A minibinder for the glycine cleavage system H protein of Stramenopiles

Target H protein: MSLASICRIPNLPHNVLRHRQHVKKFAKCVSAKNLPFGAFFSTYYTPQHEYIKVEGKVGTIGITDFAQNSLGDVVYVELPSVGETFSKGDVFGAVESVKTASDTFTPVTGKVEAINEQLTENSHLVNEDAMNKGWFIKISVDDPTDLEDLMDEASYQKHCENEEH

Starting binder, 63 residues: SNEREARIRDLKYRLRRMEKKLRKRIRKLREAGSPEERAKYIRKIKMIIKVMILKIRKLKELQ

Co-folded model of the target and the binder:
């Protein structure tokens, strides 16, 4: 028996086919009920260190690990109201730390669909788990072309390296 | 200096935003119908007042 039979990890939904080159190490011998892992969304970044995780027509916005490290211990997060609308580049809130404060800017135009109520009493989540539990708002992505000028992870990493000098 | 003046303007701007949020939280407290809801808004009010006090101190230091 060749390792080809073990390496035939089940294929996934067709929209994962850009990854098909990685999956090409797996022959198509199994059903499409493969186990997808976590990343059913695209993540984009602003130069001001916000991220947006886009899943379908909804984006989850927060600040990056680079940003929370620069801020220090977060003590207060200003969040908008659910139902409030913003234009791309608008201030939607702020982050307050023991050292400083910074406005937060929306990378997209849309309506706020949810806010992270846990941050009211657990602002430390921003420091401890910025990319997951430390999210700020969920917003509708009314115009997907708003994403076109945002940074991908590789561009954002380069941006961060340049700021450190 | 221009830098000091810019910091003073920023602190005043942030204090005004916090005051608006504080007023909203006080209104929500007055409208609350349960002890749990009241406790929630009391905690929110205490937190924002604490941060506002820190900013007022910083503003006085820059004067």
């Amino acid at each position: 028996m060749s390792l080809a039979s073990i390496c035939r990890i089940p294929n996934l939904p067709h929209n994962v086919l850009r990854h098909r080159q990685h999956v090409k190490k797996f022959a198509k011998c199994v059903s499409a009920k493969n186990l997808p892992f976590g990343a059913f969304f695209s993540t984009y970044y602003t130069p001001q260190h916000e991220y947006i995780k886009v899943e379908g027509k909804v984006g989850t916005i927060g600040i990056t690990d680079f940003a929370q490290n620069s801020l220090g211990d977060v003590v207060y997060v200003e969040l908008p109201s659910v139902g409030e609308t913003f234009s791309k580049g608008d201030v939607f809130g702020a982050v307050e730390s023991v050292k400083t404060a910074s406005d937060t800017f929306t990378p997209v135009t849309g309506k706020v669909e949810a806010i992270n109520e846990q941050l009211t009493e657990n602002s430390h989540l921003v420091n401890e788990d910025a990319m997951n539990k430390g999210w700020f708002i969920k917003i509708s992505v009314d115009d997907p072309t708003d994403l076109e000028d945002l940074m991908d992870e590789a561009s954002y990493q380069k941006h961060c390296e340049n700021e450190e000098h | 200096s221009n830098e000091r003046e810019a910091r003073i303007r920023d602190l005043k701007y942030r204090l005004r935003r916090m005051e608006k949020k504080l007023r909203k939280r006080i209104r929500k407290l007055r409208e609350a119908g349960s002890p749990e809801e009241r406790a929630k808004y009391i905690r929110k009010i205490k937190m924002i007042i604490k941060v506002m006090i820190l900013k007022i101190r910083k503003l006085k230091e820059l004067q």

The site centres on target strands carrying the aromatic Tyr76 and the acidic Glu78, Glu96 and Asp103, with Glu117 and Glu121 on a nearby helix. Two binder helices face it, laying Met18, Ile48 and Val51 against Tyr76 and meeting the acids with lysines and arginines. All structures here are predicted, and the binding outcomes are computed from them rather than measured.

1. Lys21Arg underperforms the start in silico and is dropped. On the binder's first helix, Lys21 lies against target Glu78 and hydrogen bonds to the Leu79 backbone. Arginine keeps the charge, yet the model cannot place this variant reliably, so its broader tip may fit poorly in this setting.

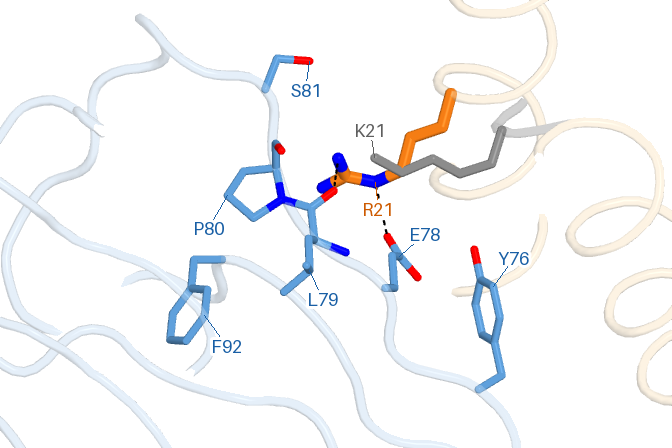
Lys21Arg near target Glu78 and Leu79, with the old side chain gray, the new one orange and target residues blue. These views use one predicted model apiece and draw its polar contacts as dashes; the text goes by what most predictions agree on, which may be fewer bonds.

2. Arg25Lys performs about the same in silico, so the start remains the incumbent. Arg25, also on the first helix, only grazes target Tyr76, and lysine makes no lasting contact. There seems little to lose here.

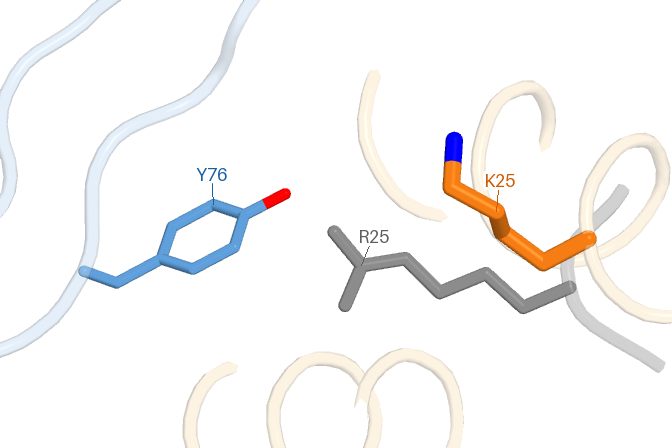
Arg25Lys beside target Tyr76.

3. Met18Tyr is more likely to bind, by the model, and becomes the incumbent. Tyrosine keeps methionine's packing against target Tyr76 and Glu96, reaches Glu78 and hydrogen bonds to Glu96. Binder Lys21 gains a salt bridge to Glu78, while Lys44 leaves target Thr120. A ring with a polar tip plausibly suits this partly aromatic, partly acidic patch.

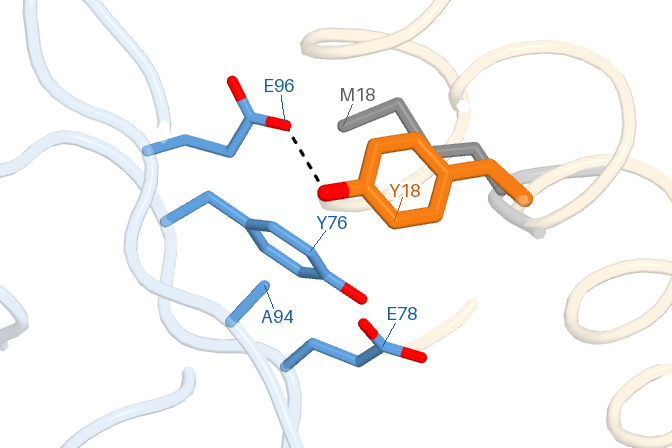
Met18Tyr among target Tyr76, Glu78 and Glu96.

4. Tyr18Met/Lys21Arg/Arg25Lys falls far behind the incumbent in silico. No dependable complex emerges. The swaps remove the tyrosine that bonds to target Glu96 and the lysine that pairs with Glu78, and either loss could contribute.

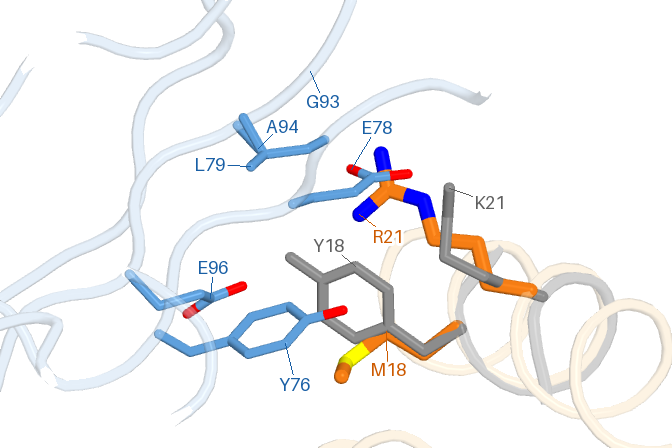
Tyr18Met and Lys21Arg laid onto the earlier pose, near target Tyr76, Glu78 and Glu96.

5. Lys21Arg alone makes the incumbent far less likely to bind, by the model. Lysine's links to target Glu78 and Leu79 give way to an uncertain placement. Keeping binder Tyr18 evidently does not make arginine acceptable.

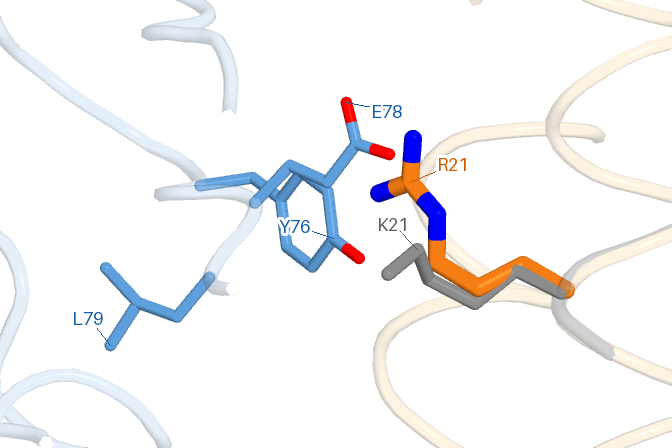
Lys21Arg overlaid on the earlier pose, beside target Tyr76, Glu78 and Leu79.

6. Arg43Pro comes out level in silico and is not kept. On the second helix, proline still rests against target Glu121 but loses arginine's salt bridge to it, while binder Met47 picks up target Tyr76. Either the bridge matters little or the new packing offsets it. Proline often strains helices, but no net cost shows here.

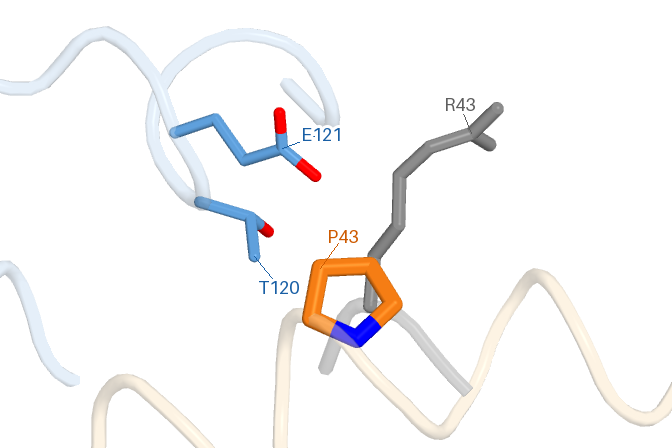
Arg43Pro next to target Thr120 and Glu121.

7. Lys21Arg/Lys55Phe underperforms by a wide margin in silico. Both lysines form salt bridges, Lys21 to target Glu78 and Lys55, from the second helix, to Glu96. Their replacement leaves no trustworthy docking. Since Lys21Arg alone does similar damage, phenylalanine's share is unknown.

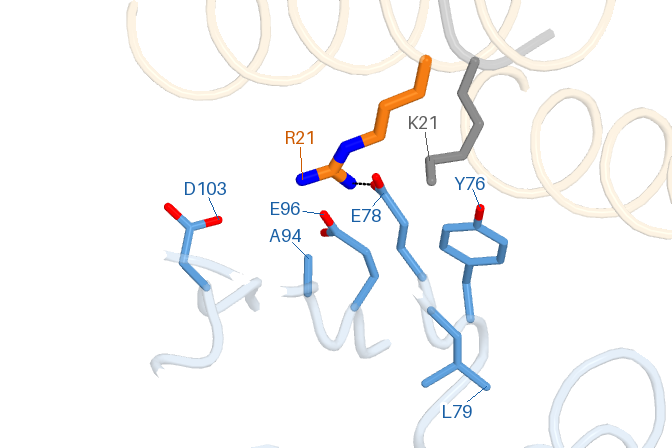
Lys21Arg with target Tyr76, Glu78, Glu96 and Asp103.

8. With Val51Leu, the design is less likely to bind, by the model, so valine stays. Val51 on the second helix touches target Tyr76 and Glu96, whereas leucine keeps only Tyr76, and binder Tyr18 loses Glu78. New contacts from binder Tyr13 to Asp103 and Met47 to Tyr76 do not compensate. The longer side chain may disturb a close fit.

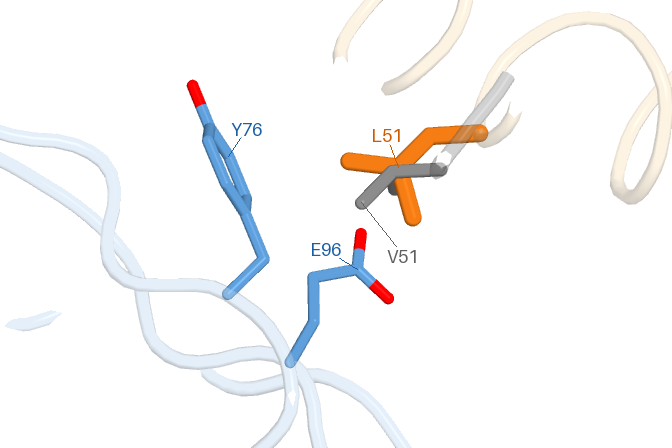
Val51Leu beside target Tyr76 and Glu96.

9. Arg25Lys/Lys44Ala outperforms the incumbent in silico, and both swaps carry forward. Lys25 again has no stable partner. On the second helix, Ala44 gives up a salt bridge to target Glu117 and merely brushes Thr120, while binder Met47 settles against Tyr76. Step 2 suggests alanine matters more, perhaps by letting the helix sit better, but it is never tested alone.

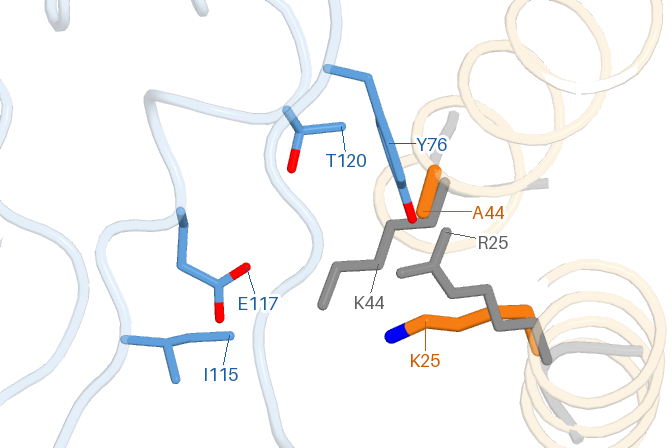
Arg25Lys and Lys44Ala with target Tyr76, Glu117 and Thr120.

10. Lys21Arg/Ala44Lys/Lys55Phe is far less likely to bind, by the model. It restores the long side chain at 44 while replacing the lysines paired with target Glu78 and Glu96, and its position on the target is unresolved. This is the step 7 variant plus Lys25, which offers no rescue.

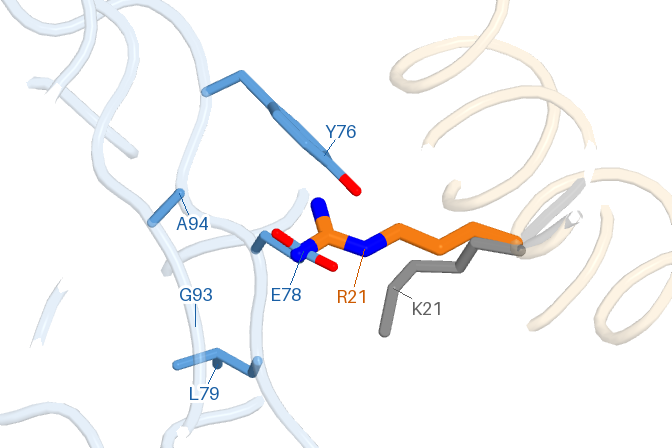
Lys21Arg set onto the earlier pose, near target Tyr76, Glu78 and Leu79.

11. Lys21Arg/Lys55Phe, now with Ala44 retained, also underperforms heavily in silico. The same partners of target Glu78 and Glu96 are replaced, and no convincing arrangement appears. Lys44 therefore cannot be the whole explanation for step 10.

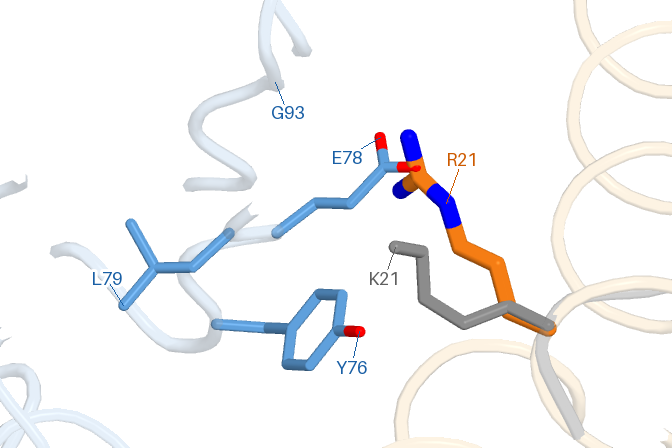
Lys21Arg superimposed on the earlier pose, with target Glu78, Leu79 and Gly93.

12. Lys21Arg/Ala44Lys/Lys58Ile trails the incumbent badly in silico. Lys58, late in the second helix, hydrogen bonds to the backbone of target loop residue Val98, which an isoleucine side chain cannot do. With the complex uncertain and Lys21Arg present, the cost of that swap cannot be separated out.

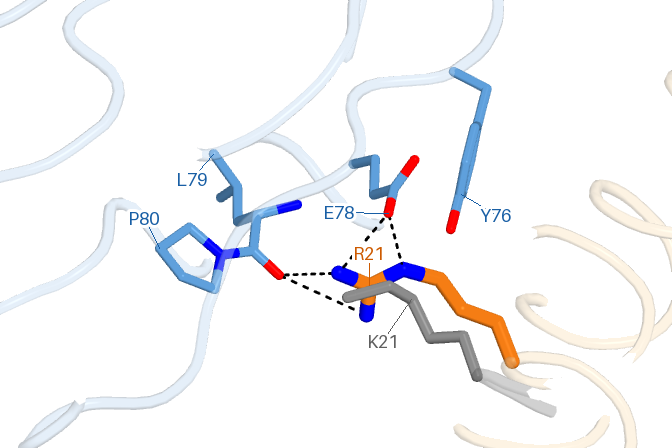
Lys21Arg near target Glu78, Leu79 and Pro80.

13. Lys40His/Val51Lys/Lys58Glu leaves the design much less likely to bind, by the model. These second-helix swaps alter the partner of target Glu117, put a charge where valine meets Tyr76 and Glu96, and reverse the charge beside Val98. Any of them could explain why the binder finds no clear seat.

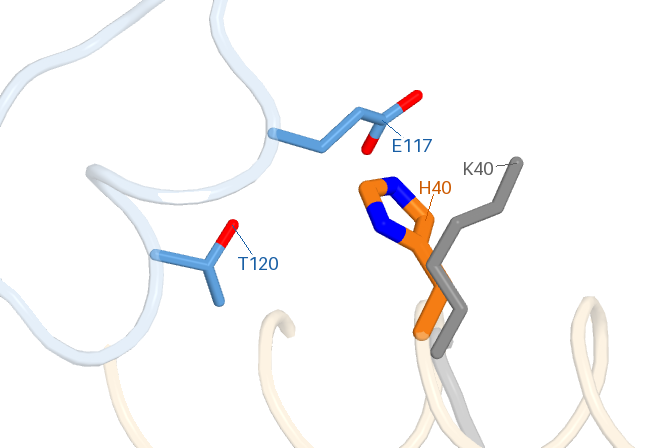
Lys40His laid onto the earlier pose, beside target Glu117 and Thr120.

14. Tyr18Met/Lys21Arg/Lys55Phe outperforms by a wide margin in silico and becomes the incumbent. The binder shifts on the target. Met18 lies against Tyr76 and Glu96, while Arg21 spans Tyr76, Glu78 and Glu96 and forms a salt bridge with Glu96. Phe55 gives up lysine's bridge to that acid and only skims it and Ser97. Binder Arg14 trades Asp103 for Glu96 and hydrogen bonds to the Ser97 and Thr100 backbones, while Arg17 releases Glu78 and Gly93. Only position 18 differs from step 11, so flexible methionine may leave arginine room that tyrosine denies it. Yet Met18 with Arg21 fares poorly in steps 1 and 4, which suggests that Ala44, Phe55 or both are also needed.

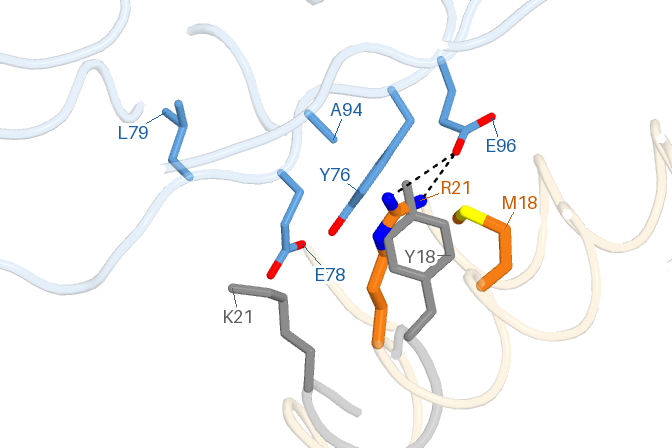
Tyr18Met and Lys21Arg among target Tyr76, Glu78 and Glu96.

15. Arg14Gln/Met18Tyr/Ile48Thr is far less likely to bind, by the model. The binder moves again. Gln14 holds target Thr100 but lacks the Glu96 salt bridge, Tyr18 turns to Ser97, Thr100 and Ala101, and Thr48 on the second helix loses isoleucine's contact with Tyr76. Binder Arg21 comes off Tyr76 and Glu78, and Val51 off Val75. New links from binder Arg17 to Ala101 and Lys24 to Glu78 apparently cannot replace that packing.

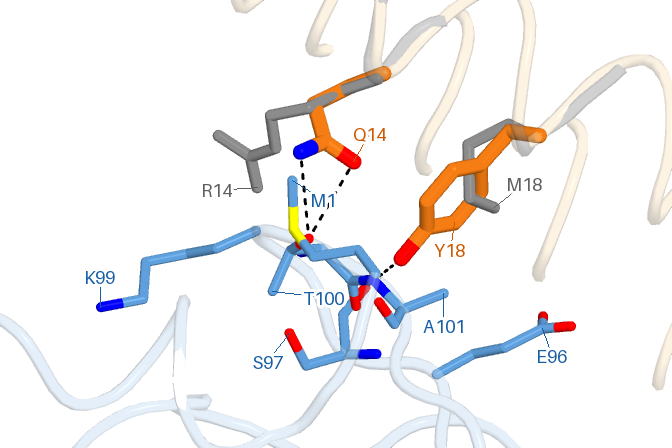
Arg14Gln and Met18Tyr, with the old binder laid onto the new pose, near target Glu96, Ser97, Thr100 and Ala101.

16. Arg21Glu/Ile48Gly greatly underperforms in silico, and the incumbent stands. The model settles on no reliable complex. Glutamate probably repels target Glu78 and Glu96 where arginine complements them, while glycine removes a side chain from Tyr76 and may loosen the helix.

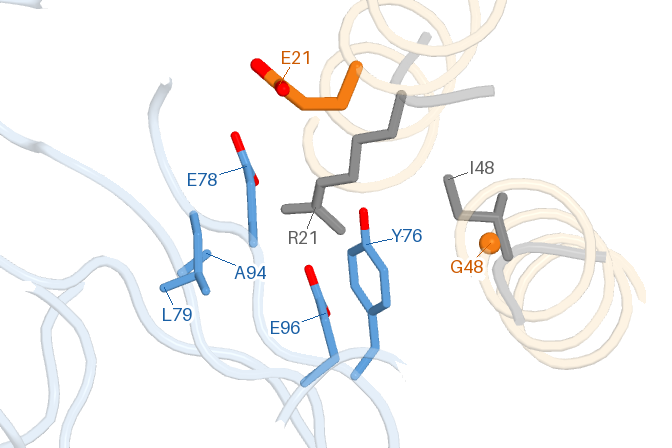
Arg21Glu and Ile48Gly with target Tyr76, Glu78 and Glu96.

The best design is that of step 14, which differs from the start by Lys21Arg/Arg25Lys/Lys44Ala/Lys55Phe. Its interface is confidently predicted, and it is far more likely to bind than the start, by the model.

Final binder: SNEREARIRDLKYRLRRMEKRLRKKIRKLREAGSPEERAKYIRAIKMIIKVMILFIRKLKELQ

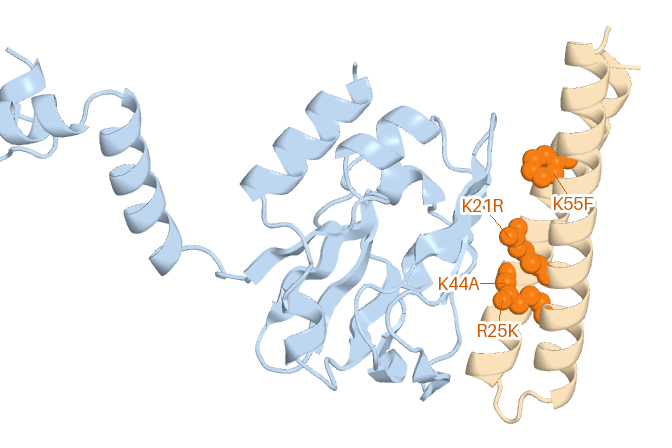
The final complex, with the target pale blue, the binder pale orange and side chains that differ from the start as orange spheres.

For this target, the predictions favor a nonpolar centre ringed by positive charge. Binder Met18 and Ile48 cover target Tyr76, and a compact Val51 meets Val75. Arg14 and Arg21 converge on target Glu96, with Arg14 also holding the neighbouring backbone. Around them, binder Arg17, Lys25, Lys40 and Arg43 pair with Asp103, Glu78, Glu117 and Glu121 respectively. Not every salt bridge appears necessary, since the best design does without those at 44 and 55.

The predictions also favor choosing binder positions 18 and 21 together: tyrosine with lysine or, better, methionine with arginine in the company of Lys25, Ala44 and Phe55. They argue against Tyr18 alongside Arg21, and against leucine at 51. On the weaker evidence of combined swaps, they also disfavor losing Arg14, an acid at 21, a charge at 51, and a small or polar residue at 48.